Side-chain replacements in a minibinder against T cell receptor alpha variable 2

The target was T cell receptor alpha variable 2 from Cercopithecidae, possibly a single domain of it.

Target sequence: KDQVFQPSTVASSEGAMVEIFCNHSVSNAYNFFWYLHFPGCAPRLLVKGSKPSQQGRYNMTYERFSSSLLILQVDTAVYYCLVGDTH

Starting minibinder: SSSSSLLIFIIKFKPDKDKGELVIKVIVQRGNGKVLAERTATIPLKEATKEEQYEAVKKLLEEMRDVLSEEMIEELLESFRDFLEFISQ

Predicted structure:
Amino acid sequence: KDQVFQPSTVASSEGAMVEIFCNHSVSNAYNFFWYLHFPGCAPRLLVKGSKPSQQGRYNMTYERFSSSLLILQVDTAVYYCLVGDTH
Amino acid sequence: SSSSSLLIFIIKFKPDKDKGELVIKVIVQRGNGKVLAERTATIPLKEATKEEQYEAVKKLLEEMRDVLSEEMIEELLESFRDFLEFISQ
Repeated sequence: KDQVFQPSTVASSEGAMVEIFCNHSVSNAYNFFWYLHFPGCAPRLLVKGSKPSQQGRYNMTYERFSSSLLILQVDTAVYYCLVGDTH
Repeated sequence: SSSSSLLIFIIKFKPDKDKGELVIKVIVQRGNGKVLAERTATIPLKEATKEEQYEAVKKLLEEMRDVLSEEMIEELLESFRDFLEFISQ
């Protein structure tokens, strides 16, 4: 009979999936802009527009007055949502 | 589980040209999606300079001291100032 002792804590990156939401009631704003700012880095635009979009681990959903950003592996950061009109 | 203990900060900007208003909402949330605090400020669009937006967010964050340390508030304000410079390019 083999005994295998493997007392270890396994850090799981799978538990870092988060969805964040941005809703509004601005009648002439059609686009969402999702930005990310990590401490010590420049802010950057992740995804934008008026339709579902994906860039790397960031997946944007779209409805007329609501967008969500699905983050497959969240890190400490500040997320910004802007809505606007690009007609 | 480091992701469930993380704080996520969401800052929403909603310029409404029809109403002439900028609505700014700040949300503090855990990595698991639980909202710890949420505050909203509204300022006139024609008065929405970078300094006015900064001061509005600063006031909202100072109202969240029950969930935010002074150090966190300072870090968020620094981030927000950098963001405002970035988007004004």

All structures and outcomes described here were computed, and none was measured in an assay.

The first step was Pro15Ala/Phe83Tyr. The binder's Pro15 lay against target Val83, and its helical Phe83 against target Tyr35, Pro43, Tyr80 and Leu82. The predicted effect was much weaker binding, so the starting design remained the incumbent, or best design so far. No reliable complex emerged. A hydroxyl may have been awkward in that largely nonpolar patch, but the replacements could not be separated.

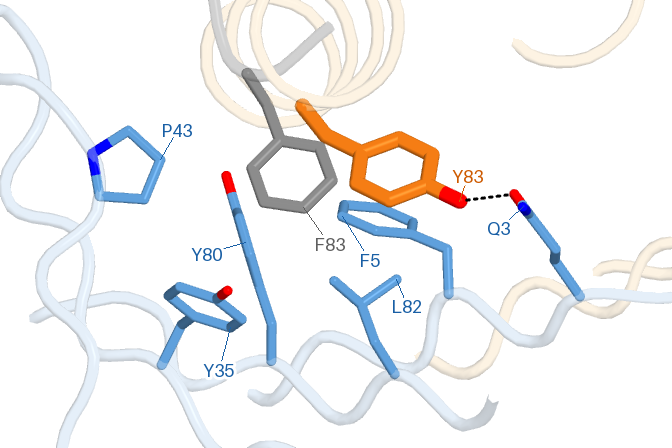
Phe83Tyr near target Tyr35, Pro43, Tyr80 and Leu82, with the old side chain gray, the new one orange and target residues blue. These views use one predicted model apiece and draw its polar contacts as dashes; a bond that most other predictions lack is treated as absent in the text.

Leu6Glu/Phe86Asn altered a loop leucine that touched target Val74, Asp75 and Thr76, and a helical ring resting on target Tyr35 and Pro43. The incumbent was predicted to remain by far the better binder. The variant could not be placed with confidence; repulsion from Asp75 and loss of the ring were both plausible causes.

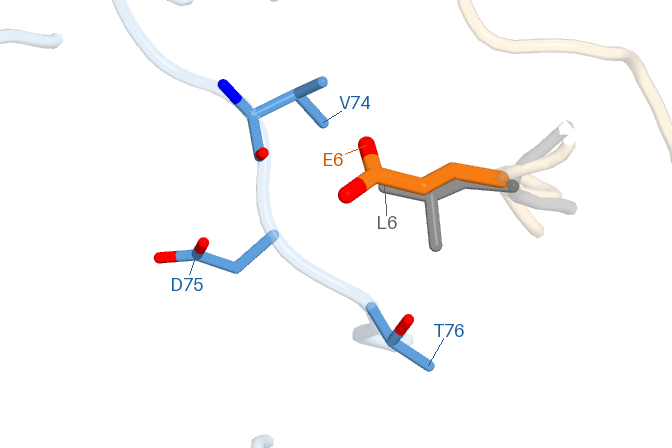
Leu6Glu, overlaid on the earlier pose, near target Val74, Asp75 and Thr76.

Leu6Asn changed the same leucine alone, beside target Val74, Asp75 and Thr76. It was a probable improvement and became the incumbent. Asn6 hydrogen-bonded to the backbone of Val74 and touched Asp75, while binder Phe9 gained a backbone hydrogen bond with target Ala77. A neutral amide apparently suited the exposed backbone of this target loop.

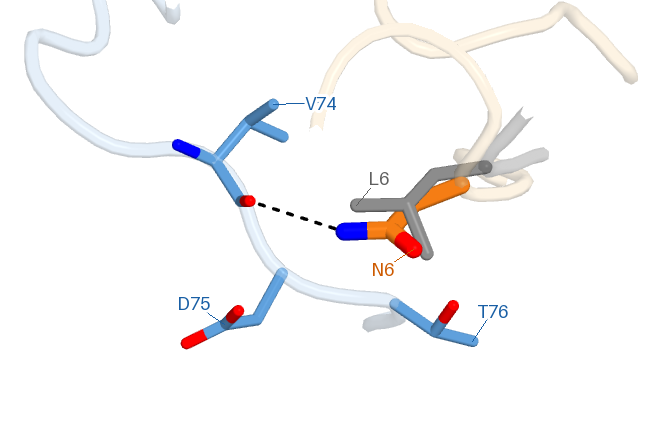
Leu6Asn near target Val74, Asp75 and Thr76.

Phe9Val shortened a residue of the binder's first strand that covered target Val78 and paired with the backbone of Ala77 and Tyr79. The computed verdict was strongly detrimental, and no dependable pose was found. Valine generally favors strands, so the missing ring was a likelier cause than backbone preference.

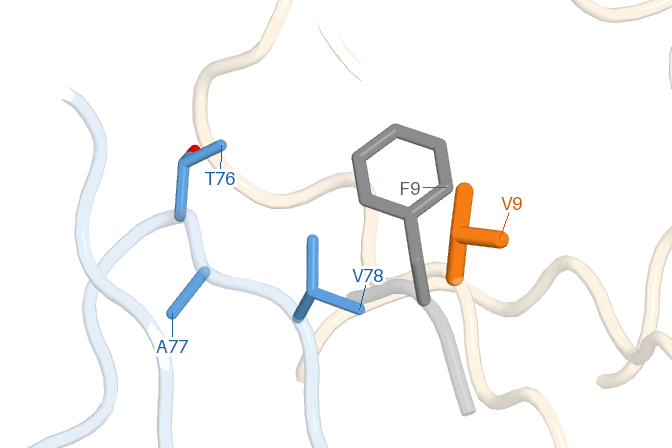
Phe9Val, overlaid on the earlier pose, near target Thr76, Ala77 and Val78.

Phe86Trp enlarged the ring on target Tyr35 and Pro43. Its expected effect was to weaken binding. Tryptophan kept both partners and reached target Arg44, but the binder's distant Asp18 lost its hydrogen bond to target Ser27. The bulkier ring may have disturbed the fit, although the contacts gave no clear explanation.

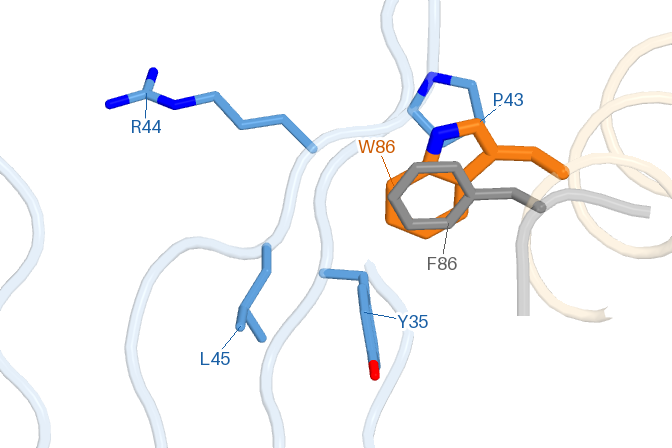
Phe86Trp near target Tyr35, Pro43, Arg44 and Leu45.

Phe9Ala/Phe13Gln removed two rings from the strand, one on target Val78 and the other on target Tyr80 and Leu82. The incumbent was modelled as the better binder. The variant shifted, both side-chain contacts vanished, and each position kept only part of its backbone pairing, with target Tyr79 and Cys81 respectively. The rings probably helped hold the paired strands together.

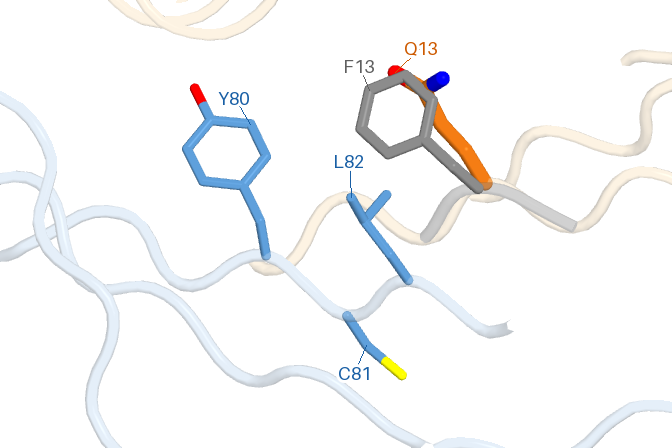
Phe13Gln near target Tyr80, Cys81 and Leu82.

Ile10Val/Ser79Asp changed a strand residue touching target Ile20 and a helical serine hydrogen-bonded to target His37 and Tyr80. The pair was a probable impairment, and a large one, yielding no trustworthy complex. Either reduced nonpolar contact or a partly buried charge could have been responsible.

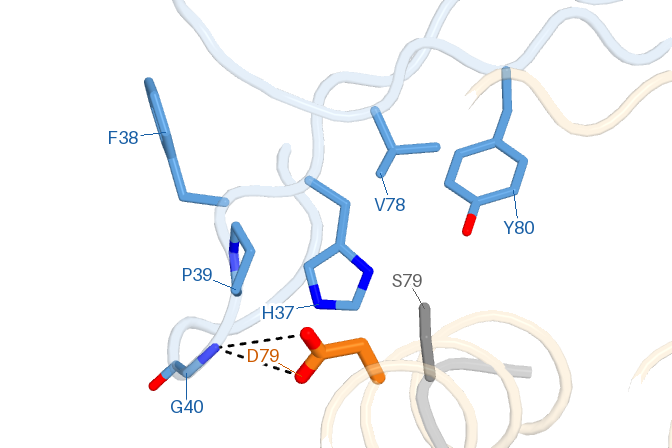
Ser79Asp near target His37, Phe38, Pro39 and Tyr80.

Ile8Leu rearranged a strand side chain lying against target Val18, Val74 and Tyr79. The prediction judged it inconsequential, and it was not retained. Leucine kept Val74 and Tyr79 but lost Val18, while binder Leu7 gained contacts with target Phe5 and Thr76. This patch seemed to accept either aliphatic shape.

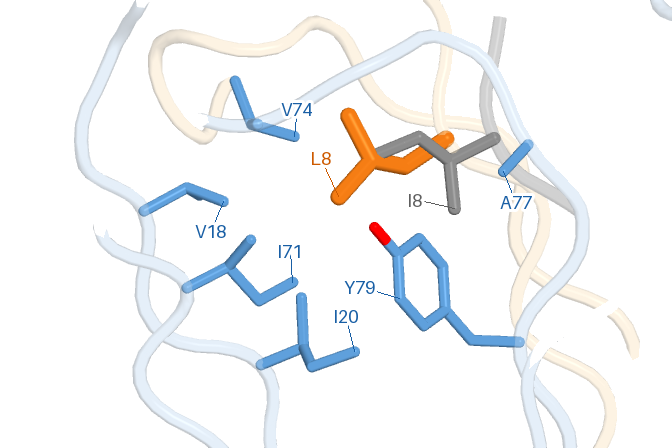
Ile8Leu near target Val18, Val74 and Tyr79.

In Ile11Met/Phe80Trp, both original residues touched target Tyr80, and Ile11 also met target Val78 and paired with the backbone of Tyr79 and Cys81. Binding was predicted to weaken. The new side chains kept their packing partners, but the pose moved, position 11 lost its backbone pairing, and binder Phe13 lost its hold on target Tyr80 and Val83. Added length or bulk may have crowded the strand out of position.

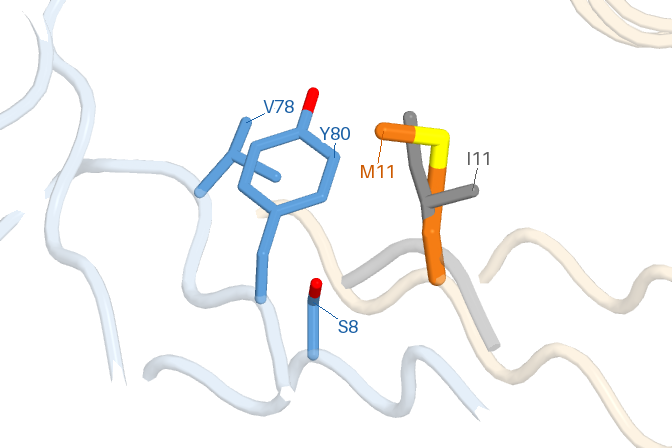
Ile11Met near target Val78 and Tyr80, with the old binder overlaid on the new pose.

Leu7Glu/Pro15Leu altered the strand's two ends, where Leu7 only grazed target Thr76 and Ala77, and Pro15 target Val26 and Val83. The incumbent was expected to bind better. Glu7 made backbone hydrogen bonds with Thr76 and Ala77, but Leu15 merely brushed Val26, and binder Lys14 and Asp18 lost contacts with target Asn23, Val83 and Ser27. Losses at one end perhaps outweighed gains at the other.

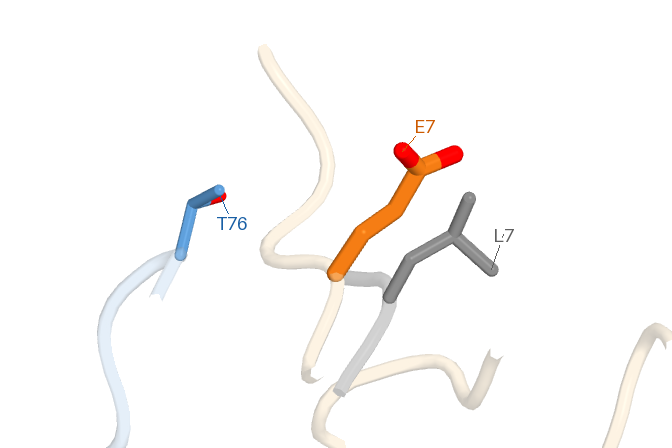
Leu7Glu near target Thr76.

Leu7Phe put a ring in place of the leucine skimming target Thr76 and Ala77. It was a probable wash and was set aside. Phe7 hydrogen-bonded to Thr76 through its backbone, and the ring apparently found little to cover.

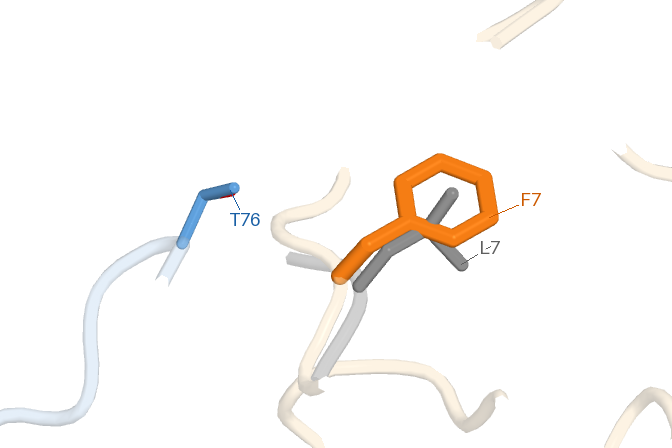
Leu7Phe near target Thr76.

Lys14Ile replaced a strand lysine that hydrogen-bonded to the backbone of target Asn23 and lay against His24 and Val83. The computed verdict was strongly beneficial, and the variant became the incumbent. Ile14 packed on His24, and binder Leu7 gained a backbone hydrogen bond to target Thr76, although hydrogen bonds to target Asn23, Ser27 and Tyr80 disappeared. The contacts alone did not explain so large a gain; an uncharged, β-branched residue may have steadied the strand.

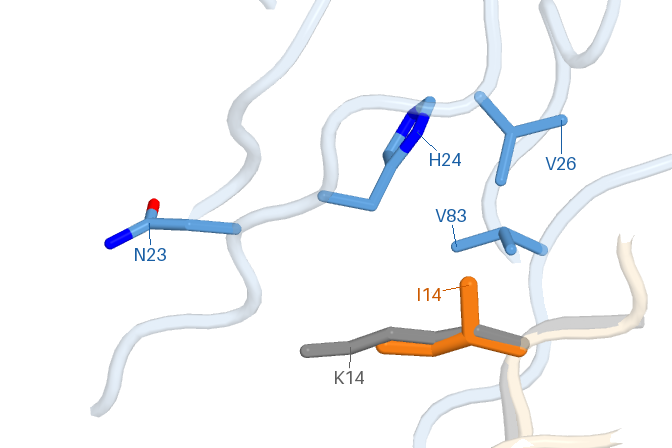
Lys14Ile near target Asn23, His24, Val26 and Val83.

Asp82Tyr changed a helical residue that scarcely reached target His37 and Pro43. Predicted binding became neither stronger nor weaker, and the incumbent stood. Tyrosine settled against both residues, suggesting that extra contact at this margin mattered little.

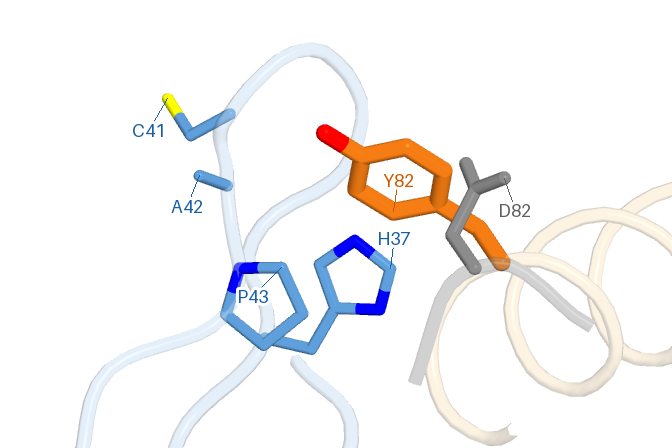
Asp82Tyr near target His37 and Pro43.

Ile8Phe/Ile11Lys replaced the isoleucines on target Val74 and Tyr79 and on target Val78 and Tyr80. The incumbent was predicted to be much the better binder. The pose shifted, neither new residue held a steady contact, and binder Leu7 and Phe9 lost backbone bonds to target Thr76 and Ala77. New helix hydrogen bonds to Tyr80 did not compensate. Bulk at position 8, charge at 11, or both probably dislodged the strand.

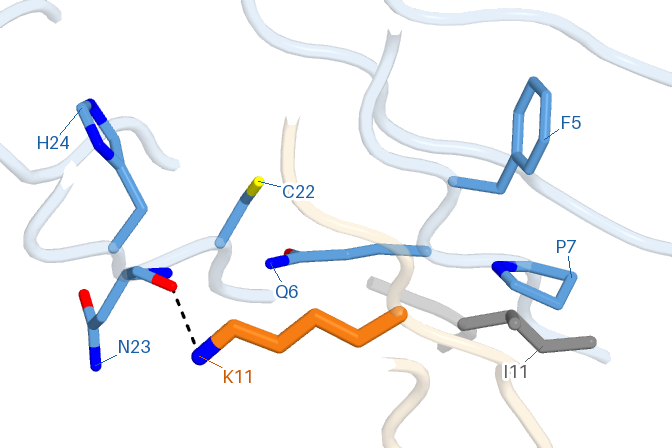
Ile11Lys near target Phe5, Gln6, Pro7 and Cys22, with the old binder overlaid on the new pose.

Pro15Ser/Ser79Gln changed the proline loosely adjoining target Val26 and Val83 and the serine bonded to target His37. The pair was a probable improvement and became the incumbent. Ser15 paired with the backbone of Val83 and touched target Gly84, while Gln79 lay against His37 and hydrogen-bonded to its backbone. Serine has the backbone NH that proline lacks, which plausibly extended the pairing. However, alanine and leucine had offered one too in unsuccessful pairs, and neither replacement here could be credited alone.

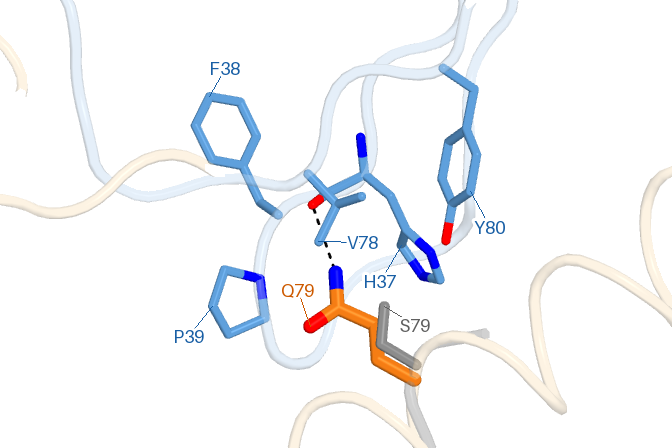
Ser79Gln near target His37, Phe38, Pro39 and Tyr80.

Ser15Tyr enlarged the residue now adjoining target Val83 and Gly84. It was computed to be inconsequential and was not adopted. Tyrosine preserved both interactions and added target Thr86, suggesting that the backbone bond mattered more than side-chain size.

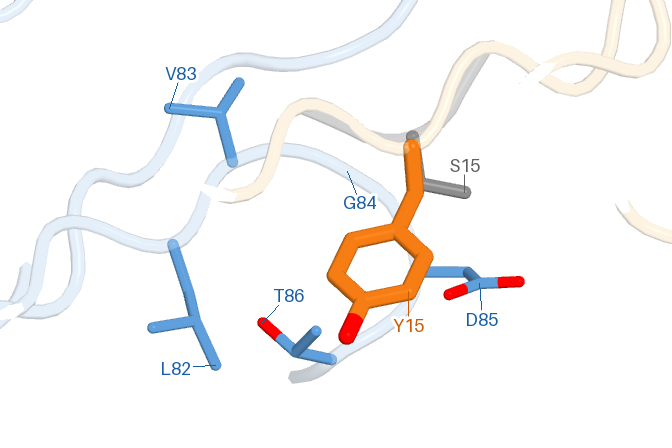
Ser15Tyr near target Val83, Gly84 and Thr86.

Ile14Glu/Ser15Pro altered the isoleucine against target His24 and Val83 and the serine paired with Val83. The modelled effect was far weaker binding. Glu14 kept both neighbors, but Pro15 only touched Val83, without the backbone bond or the contact with target Gly84. That loss and the return of charge to position 14 could each have contributed.

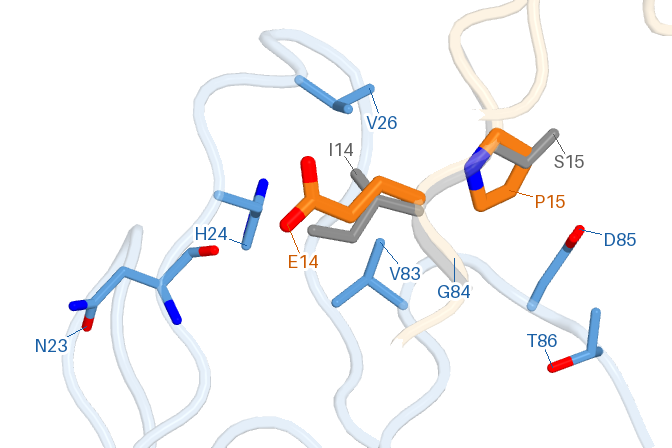
Ile14Glu/Ser15Pro near target His24, Val83 and Gly84.

Phe83Asp/Phe86Ile removed both helical rings from target Tyr35 and Pro43, the first of which also met target Tyr80. The incumbent was expected to bind far better. Asp83 hydrogen-bonded to target His37 and Tyr80, and Ile86 kept Pro43, but neither reached Tyr35; binder Phe13 also lost Tyr80. Polar bonds seemingly could not substitute for aromatic cover of this face.

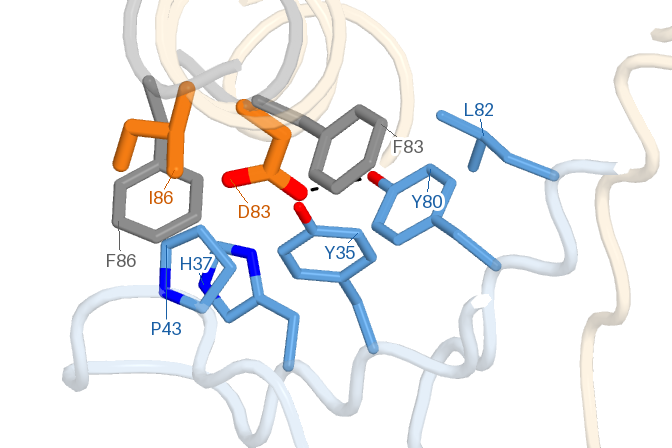
Phe83Asp/Phe86Ile near target Tyr35, His37, Pro43 and Tyr80.

The best design overall carried Leu6Asn/Lys14Ile/Pro15Ser/Ser79Gln. It was predicted to bind far better than the starting design, with a confidently modelled interface.

Final sequence: SSSSSNLIFIIKFISDKDKGELVIKVIVQRGNGKVLAERTATIPLKEATKEEQYEAVKKLLEEMRDVLSEEMIEELLEQFRDFLEFISQ

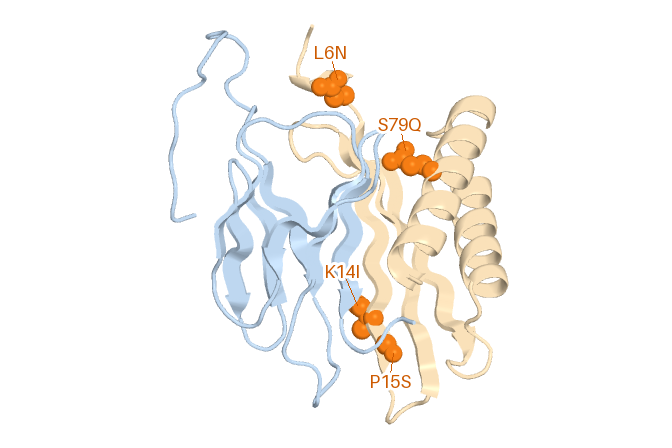
The final complex, with the target pale blue, the binder pale orange and side chains that differ from the start as orange spheres.

The predictions favored a binder strand paired with the target backbone from Ala77 to Val83, through binder positions 9, 11, 13 and 15. Along it, they preferred phenylalanine at 9 over target Val78, isoleucine at 11 against Val78 and Tyr80, and phenylalanine at 13 against Tyr80 and Leu82. Position 8 accepted isoleucine or leucine against target Val74 and Tyr79, and Ile10 covered target Ile20. The clearest single gain came from isoleucine at 14, beside target His24. Position 15 accommodated serine or tyrosine, both bonded through the backbone, and position 6 favored asparagine, although its contacts did not persist in the final model.

On the helix, the predictions favored phenylalanines at 80, 83 and 86, covering target Tyr80, Tyr35 and Pro43, with a neutral polar residue at 79 beside target His37. Added rings at 7, 15 and 82 brought no predicted benefit. The changes to avoid were shrinking Phe9, enlarging Phe86 and, on the less certain evidence of paired replacements, removing other interface rings, crowding target Tyr80, or placing charge at 11, 14, 79 or 83.